# Side-chain replacements in a minibinder against MIF

The starting design is a helical minibinder of 75 residues, modelled against macrophage migration inhibitory factor (MIF) from Eubacteriales. Its first two helices lie across proline-containing loops of the target and an adjoining helix.

Target sequence: MPFVHLSTTKAIAPKEKAELADEIAKLVSTMPGKPYERTMVRIEAECEIYRAGEPAECAYFQTHFRKPVPMELQKAYIEKMYALFHDKLGLKTQQIYMSMIGLDTWGSRGTLSE

Starting design: GFKTPESREAAAHFHELLRQVREFYLAGEISEEEMEVYFRGMLGLQGDFFSPEEKAELRRAFEAMRREARREKNQ

Along binder helix 1, His13, Leu17, Gln20 and Phe24 follow the MIF segment from Pro68 to Leu73. In binder helix 2, Val37 and Tyr38 cover MIF Pro32, while Met42 and Leu45 rest against the target helix. All structures and outcomes here come from computation, not from measurement. Each variant is built from, and compared with, the best design so far, called the incumbent.

1. The first variant combines H13R, Y38M and R59E. His13 hydrogen-bonds to MIF Glu72, Tyr38 touches MIF Pro32 and Pro70 and hydrogen-bonds to the Pro68 backbone, and Arg59 has no stable target contact. The combination is predicted to be beneficial and becomes the incumbent. Arg13 forms salt bridges with MIF Glu72 and Glu79, while Met38 keeps the proline packing without the hydrogen bond. Charge pairing may explain the gain, but neighbouring contacts also shift, and no replacement is tested alone.

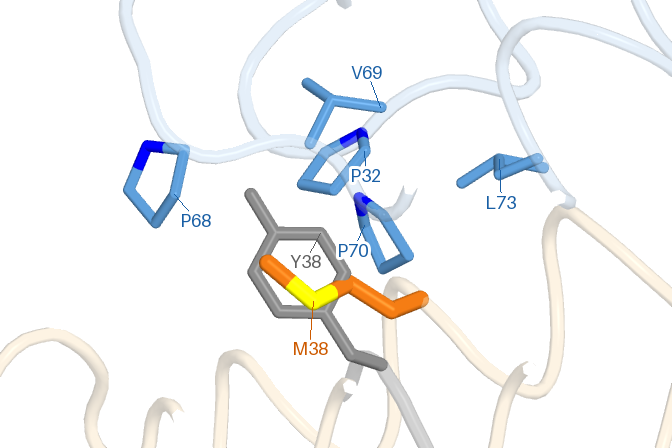
Y38M beside MIF Pro32, Pro68 and Pro70, with the old side chain in gray, the new one in orange and target residues in blue. Here and below, any dashes link polar atoms that lie close in one sampled model; the discussion ignores those that don't recur across predictions.

2. M42L changes a helix 2 methionine lying against MIF Glu72, Leu73 and Ala76. Computed binding goes down sharply, and no reliable pose emerges. Both side chains are hydrophobic, so the difficulty may lie in leucine's particular shape.

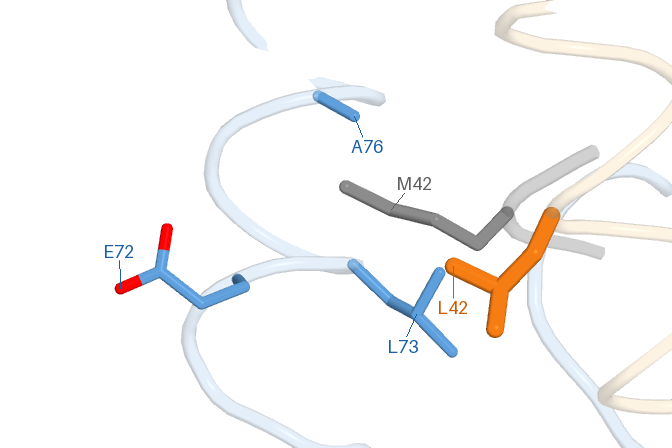
M42L beside MIF Glu72, Leu73 and Ala76.

3. V21I enlarges a helix 1 valine that only grazes MIF Pro70. The variant outperforms the incumbent in silico and succeeds it. Ile21 makes equally marginal contact, so the interface offers no clear explanation, although the extra carbon might improve local packing.

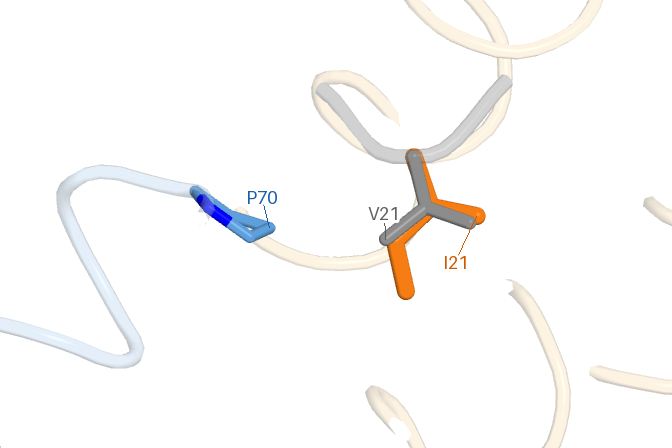
V21I near MIF Pro70.

4. Q20Y replaces a glutamine that rests on MIF Pro70 and hydrogen-bonds to the target backbone at Met71 and Glu72. The result is a large predicted loss, with no dependable placement of the binder. A bulky, rigid tyrosine probably cannot reproduce those close polar contacts.

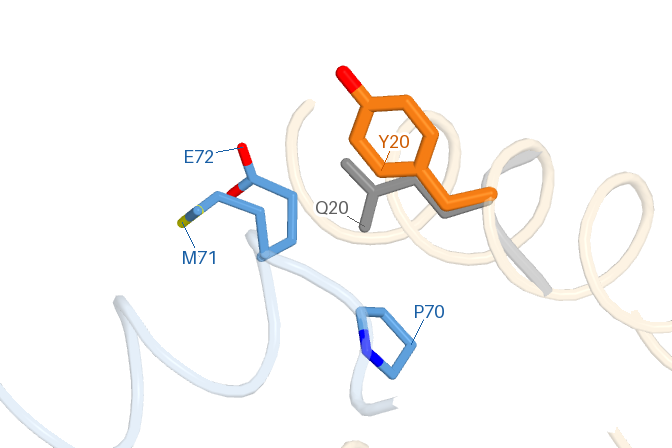
Q20Y laid onto the earlier design's pose, with MIF Pro70, Met71 and Glu72.

5. F24S puts serine in place of the helix 1 phenylalanine, which in the incumbent spans MIF Pro68, Val69 and Pro70. Predicted binding is much weaker, and the pose becomes uncertain. Aromatic rings stack well against proline, and a small hydroxyl side chain would presumably leave this nonpolar patch uncovered.

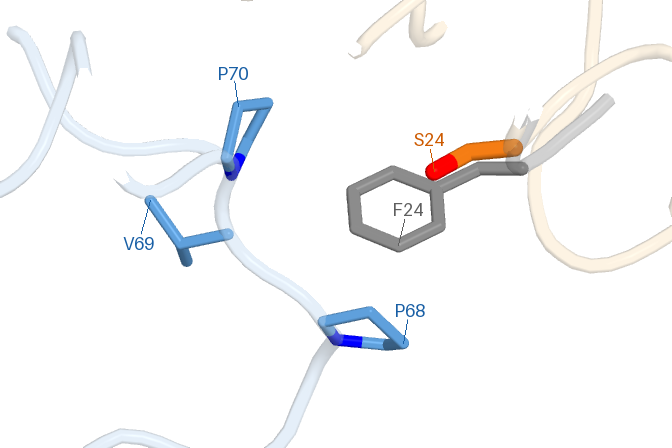
F24S beside MIF Pro68, Val69 and Pro70.

6. F24M exchanges the same ring, lying across MIF Pro68 to Pro70, for methionine. This variant underperforms in silico. Met24 still reaches both target prolines but misses Val69, and binder Ile21 now settles against MIF Pro70. A flexible hydrophobic chain seems to be only a partial substitute for a flat ring.

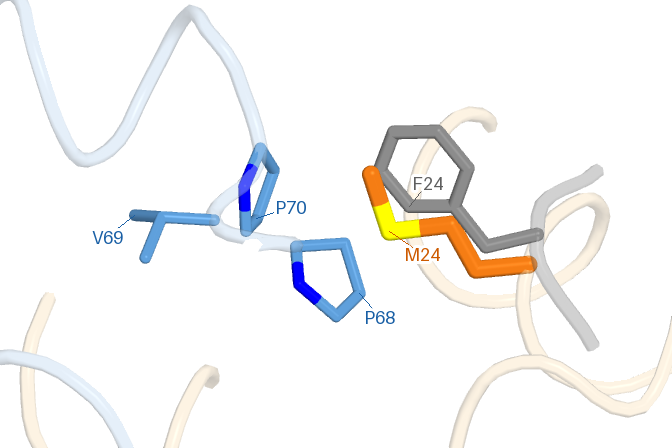
F24M beside MIF Pro68, Val69 and Pro70.

7. F24Q offers an amide to the MIF Pro68 to Pro70 stretch that Phe24 covers. It is predicted to be strongly deleterious, and the complex cannot be modelled with confidence. Glutamine is close to methionine in size, so its poorer showing suggests that nonpolar character matters here.

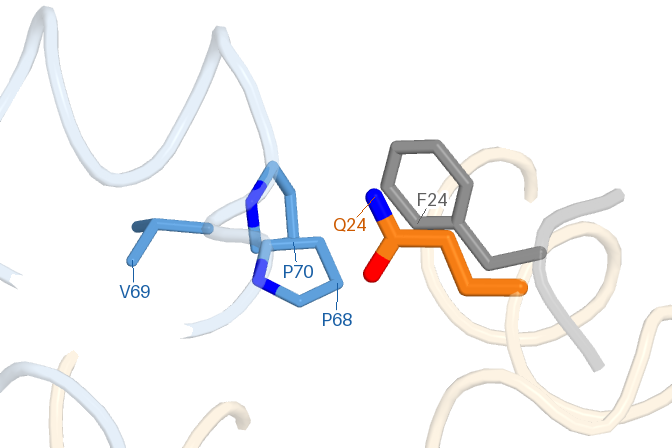
F24Q beside MIF Pro68, Val69 and Pro70.

8. L17E introduces an acid where a helix 1 leucine contacts MIF Pro70. Computed binding falls steeply, leaving no well-defined pose. A carboxylate is costly to remove from water for packing against proline, and nearby MIF Glu72 may also repel it.

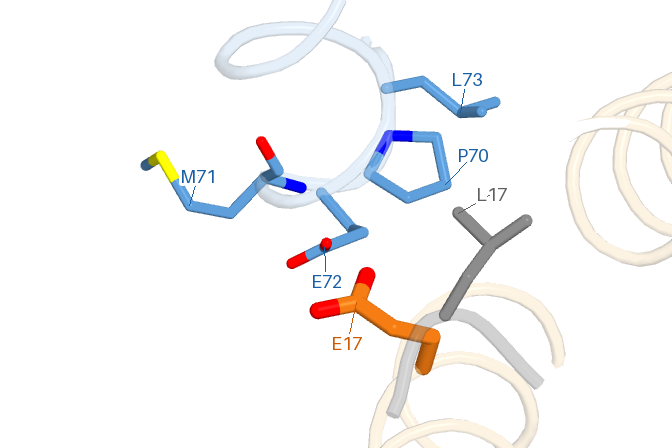
L17E beside MIF Pro70, Met71, Glu72 and Leu73.

9. R13F substitutes an aromatic ring for the arginine paired with MIF Glu72 and Glu79. A large predicted loss follows, and the binder has no reliable placement. Phenylalanine cannot form salt bridges, so the result supports the idea that this acidic patch favors a positive partner.

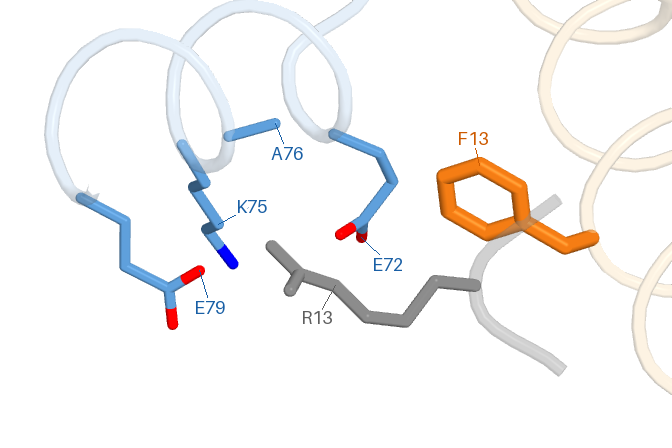
R13F beside MIF Glu72, Lys75, Ala76 and Glu79.

10. Q20E converts an amide to a carboxylate on the side chain that meets MIF Pro70 and the backbone of Met71 and Glu72. Predicted binding is stronger, and the replacement is carried forward. Glu20 keeps those contacts and adds packing against MIF Met71. Backbone NH groups at the start of a helix lack their usual partners, and the target helix begins here, so a negatively charged acceptor probably caps it well.

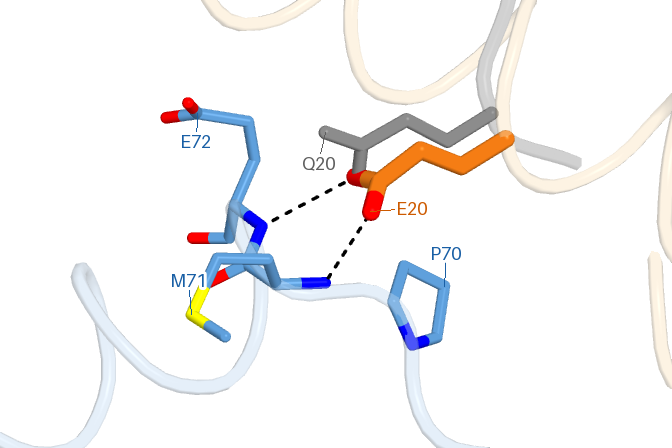
Q20E beside MIF Pro70, Met71 and Glu72.

11. E16H, E20Q and M42Q are made together. Glu16 leans on MIF Glu72, Glu20 bonds to the start of the target helix, and Met42 touches MIF Glu72, Leu73 and Ala76. The variant underperforms by a wide margin in silico and yields no trustworthy pose. It reverses the preceding gain and makes a hydrophobic contact polar, but the share of each replacement is unknown.

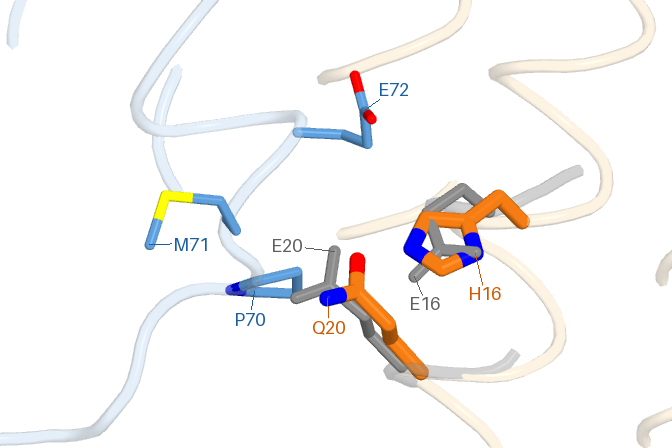
E20Q and E16H beside MIF Pro70, Met71 and Glu72.

12. F24I, M38L and M42I alter hydrophobic residues on both contacting helices. Phe24 covers MIF Pro68 to Pro70, Met38 touches MIF Pro32, Pro70 and Leu73, and Met42 meets MIF Glu72, Leu73 and Ala76. Predicted binding is far weaker, with no convincing arrangement of the complex. All the new side chains are nonpolar, which points to a mismatch of shape without locating it.

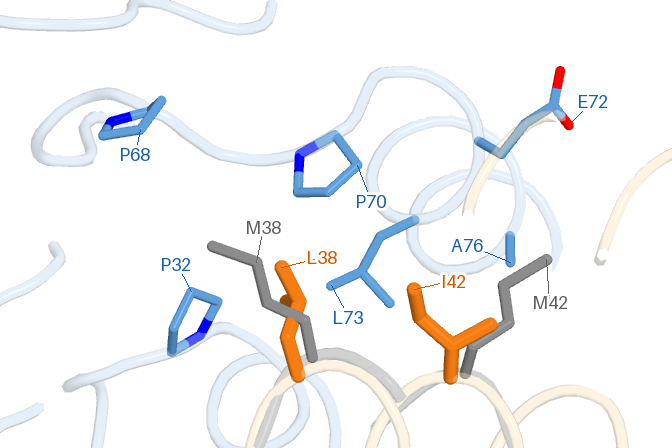
M38L and M42I laid onto the earlier design's pose, with MIF Pro32, Pro70, Leu73 and Ala76.

13. V37P, M42F and Q46M all fall in helix 2. Val37 touches MIF Pro32, Met42 lies against MIF Glu72, Leu73 and Ala76, and Gln46 also reaches that alanine. Computed binding goes up, and all three replacements are retained. Pro37 and Met46 keep their predecessors' partners, whereas Phe42 only brushes MIF Glu72 and Leu73. Elsewhere, Leu17 gains contact with MIF Glu72, the Leu45 backbone hydrogen-bonds to MIF Lys80, and Met38 loses touch with MIF Leu73. The benefit may come from a small resettling of the helix, and it cannot be assigned to one replacement.

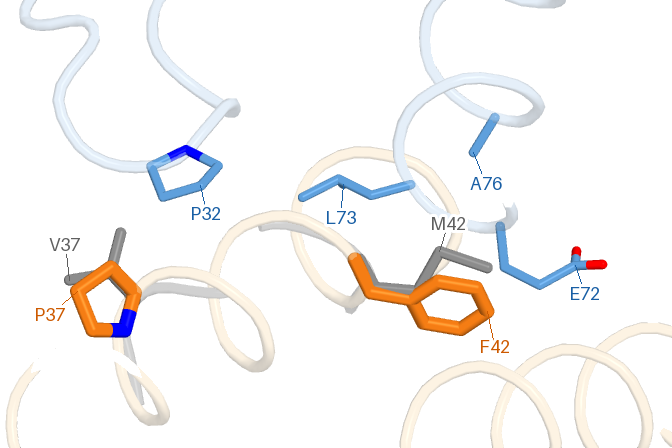
M42F and V37P with MIF Pro32, Glu72, Leu73 and Ala76.

14. E20Y replaces the glutamate that lies against MIF Pro70 and Met71 and bonds to the Met71 and Glu72 backbone. The change is predicted to be highly deleterious, and no pose is well supported. As in variant 4, tyrosine seems unable to fit where a slimmer acceptor approaches the target backbone.

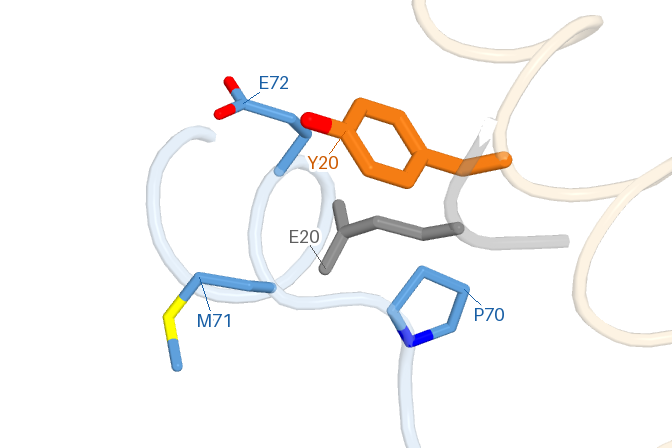
E20Y beside MIF Pro70, Met71 and Glu72.

15. E16N, F24Y and E29D are combined. Glu16 touches MIF Glu72, Phe24 spans MIF Pro68 to Pro70, and Glu29, in a binder loop, skims MIF Pro68. The outcome is a predicted loss. Asn16 adds a hydrogen bond to MIF Glu72 and Asp29 remains peripheral, but Tyr24 misses MIF Val69, and the bond from Leu45 to MIF Lys80 disappears. These lost contacts may outweigh the new one, though the individual effects are unresolved.

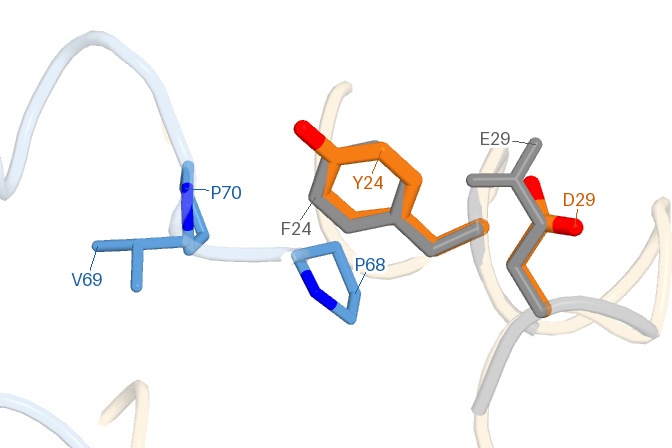
F24Y and E29D beside MIF Pro68, Val69 and Pro70.

16. E6A accompanies E20Q and P37V. Glu6 has no persistent target contact, Glu20 bonds to the backbone of MIF Met71 and Glu72, and Pro37 sits on MIF Pro32. Computed binding drops greatly. Yet Gln20 and Val37 keep the same partners, Ala6 stays out of the interface, and Met38 regains MIF Leu73, so the contacts do not explain the drop. Losing the charge at position 20 may contribute, in keeping with variant 10.

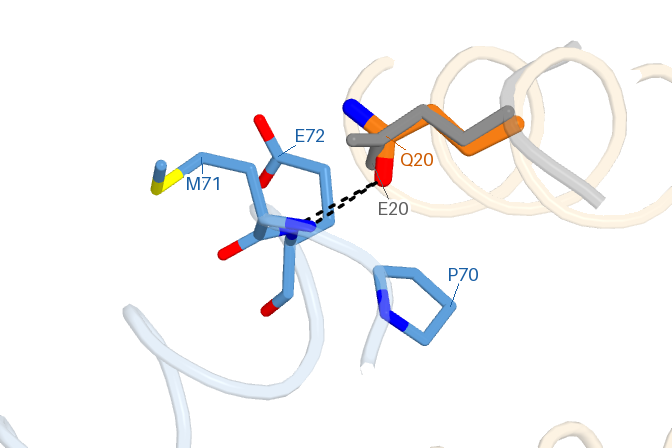
E20Q beside MIF Pro70, Met71 and Glu72.

17. F24K places lysine where the phenylalanine ring covers MIF Pro68, Val69 and Pro70. The predicted loss is large, and the binder's position is left uncertain. Lysine's methylene groups probably cannot match the ring's broad face, and these target residues offer no opposing charge.

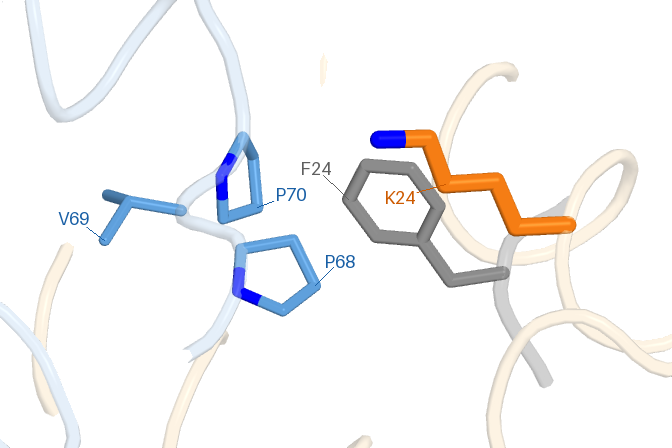
F24K beside MIF Pro68, Val69 and Pro70.

18. R13V, L17G and F24I run along helix 1. Arg13 pairs with MIF Glu72 and Glu79, Leu17 touches MIF Pro70 and Glu72, and Phe24 covers MIF Pro68 to Pro70. The variant severely underperforms in silico, without a credible pose. Lost salt bridges, reduced packing and glycine's tendency to destabilize helices could all contribute.

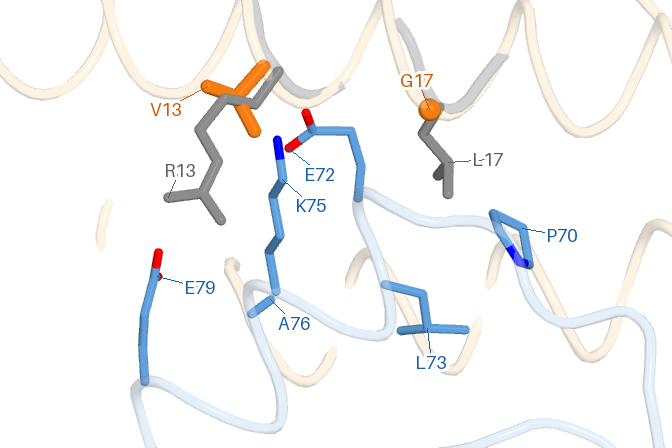
R13V and L17G laid onto the earlier design's pose, with MIF Pro70, Glu72, Leu73 and Glu79.

19. E16A, I21R and F24H also lie in helix 1. Glu16 contacts MIF Glu72, Ile21 grazes MIF Pro70, and Phe24 rests on MIF Pro68 to Pro70. Predicted binding is much weaker, and no bound arrangement can be trusted. Added polarity beside the target prolines is a plausible cause, although it cannot be separated from the removal of Glu16.

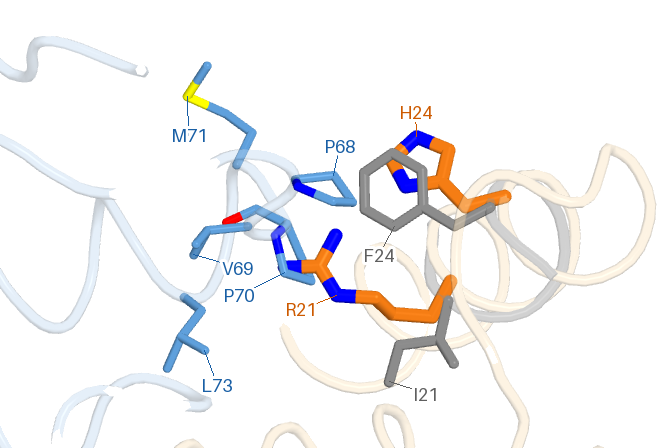
F24H and I21R laid onto the earlier design's pose, with MIF Pro68, Val69, Pro70, Met71 and Leu73.

The best design overall is variant 13, which carries H13R, Q20E, V21I, V37P, Y38M, M42F, Q46M and R59E. It far outperforms the starting design in silico, and its interface is predicted with confidence.

Final design: GFKTPESREAAARFHELLREIREFYLAGEISEEEMEPMFRGFLGLMGDFFSPEEKAELERAFEAMRREARREKNQ

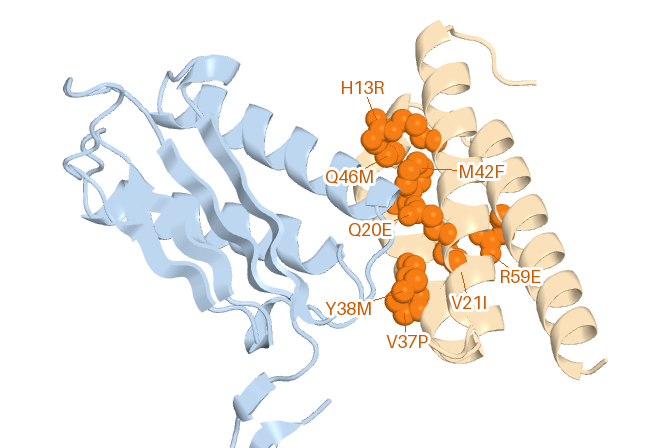
The whole final complex, with MIF in pale blue, the binder in pale orange and side chains that differ from the start as orange spheres.

The predictions favor a binder whose first helix matches the changing chemistry of the MIF surface. At binder position 13, they favor arginine opposite MIF Glu72 and Glu79. At position 17, nonpolar leucine suits MIF Pro70. At position 20, a slender hydrogen-bond acceptor, glutamate in preference to glutamine, meets the backbone of MIF Met71 and Glu72. At position 24, phenylalanine is the best of the residues tried against MIF Pro68 to Pro70, and at nearby position 21, isoleucine is preferred to valine.

On the second helix, the predictions favor a largely nonpolar face, with Pro37 and Met38 over MIF Pro32, and Leu45 and Met46 around MIF Ala76. Methionine serves at binder position 42, as does phenylalanine alongside Pro37 and Met46. These preferences are less certain, because the gains on this helix come from combined replacements and Leu45 is never varied.

The changes the predictions most clearly disfavor on the binder are exchanging Arg13 for a nonpolar ring, placing an acid at 17, tyrosine at 20 or leucine at 42, and putting a small, polar or charged side chain in place of Phe24.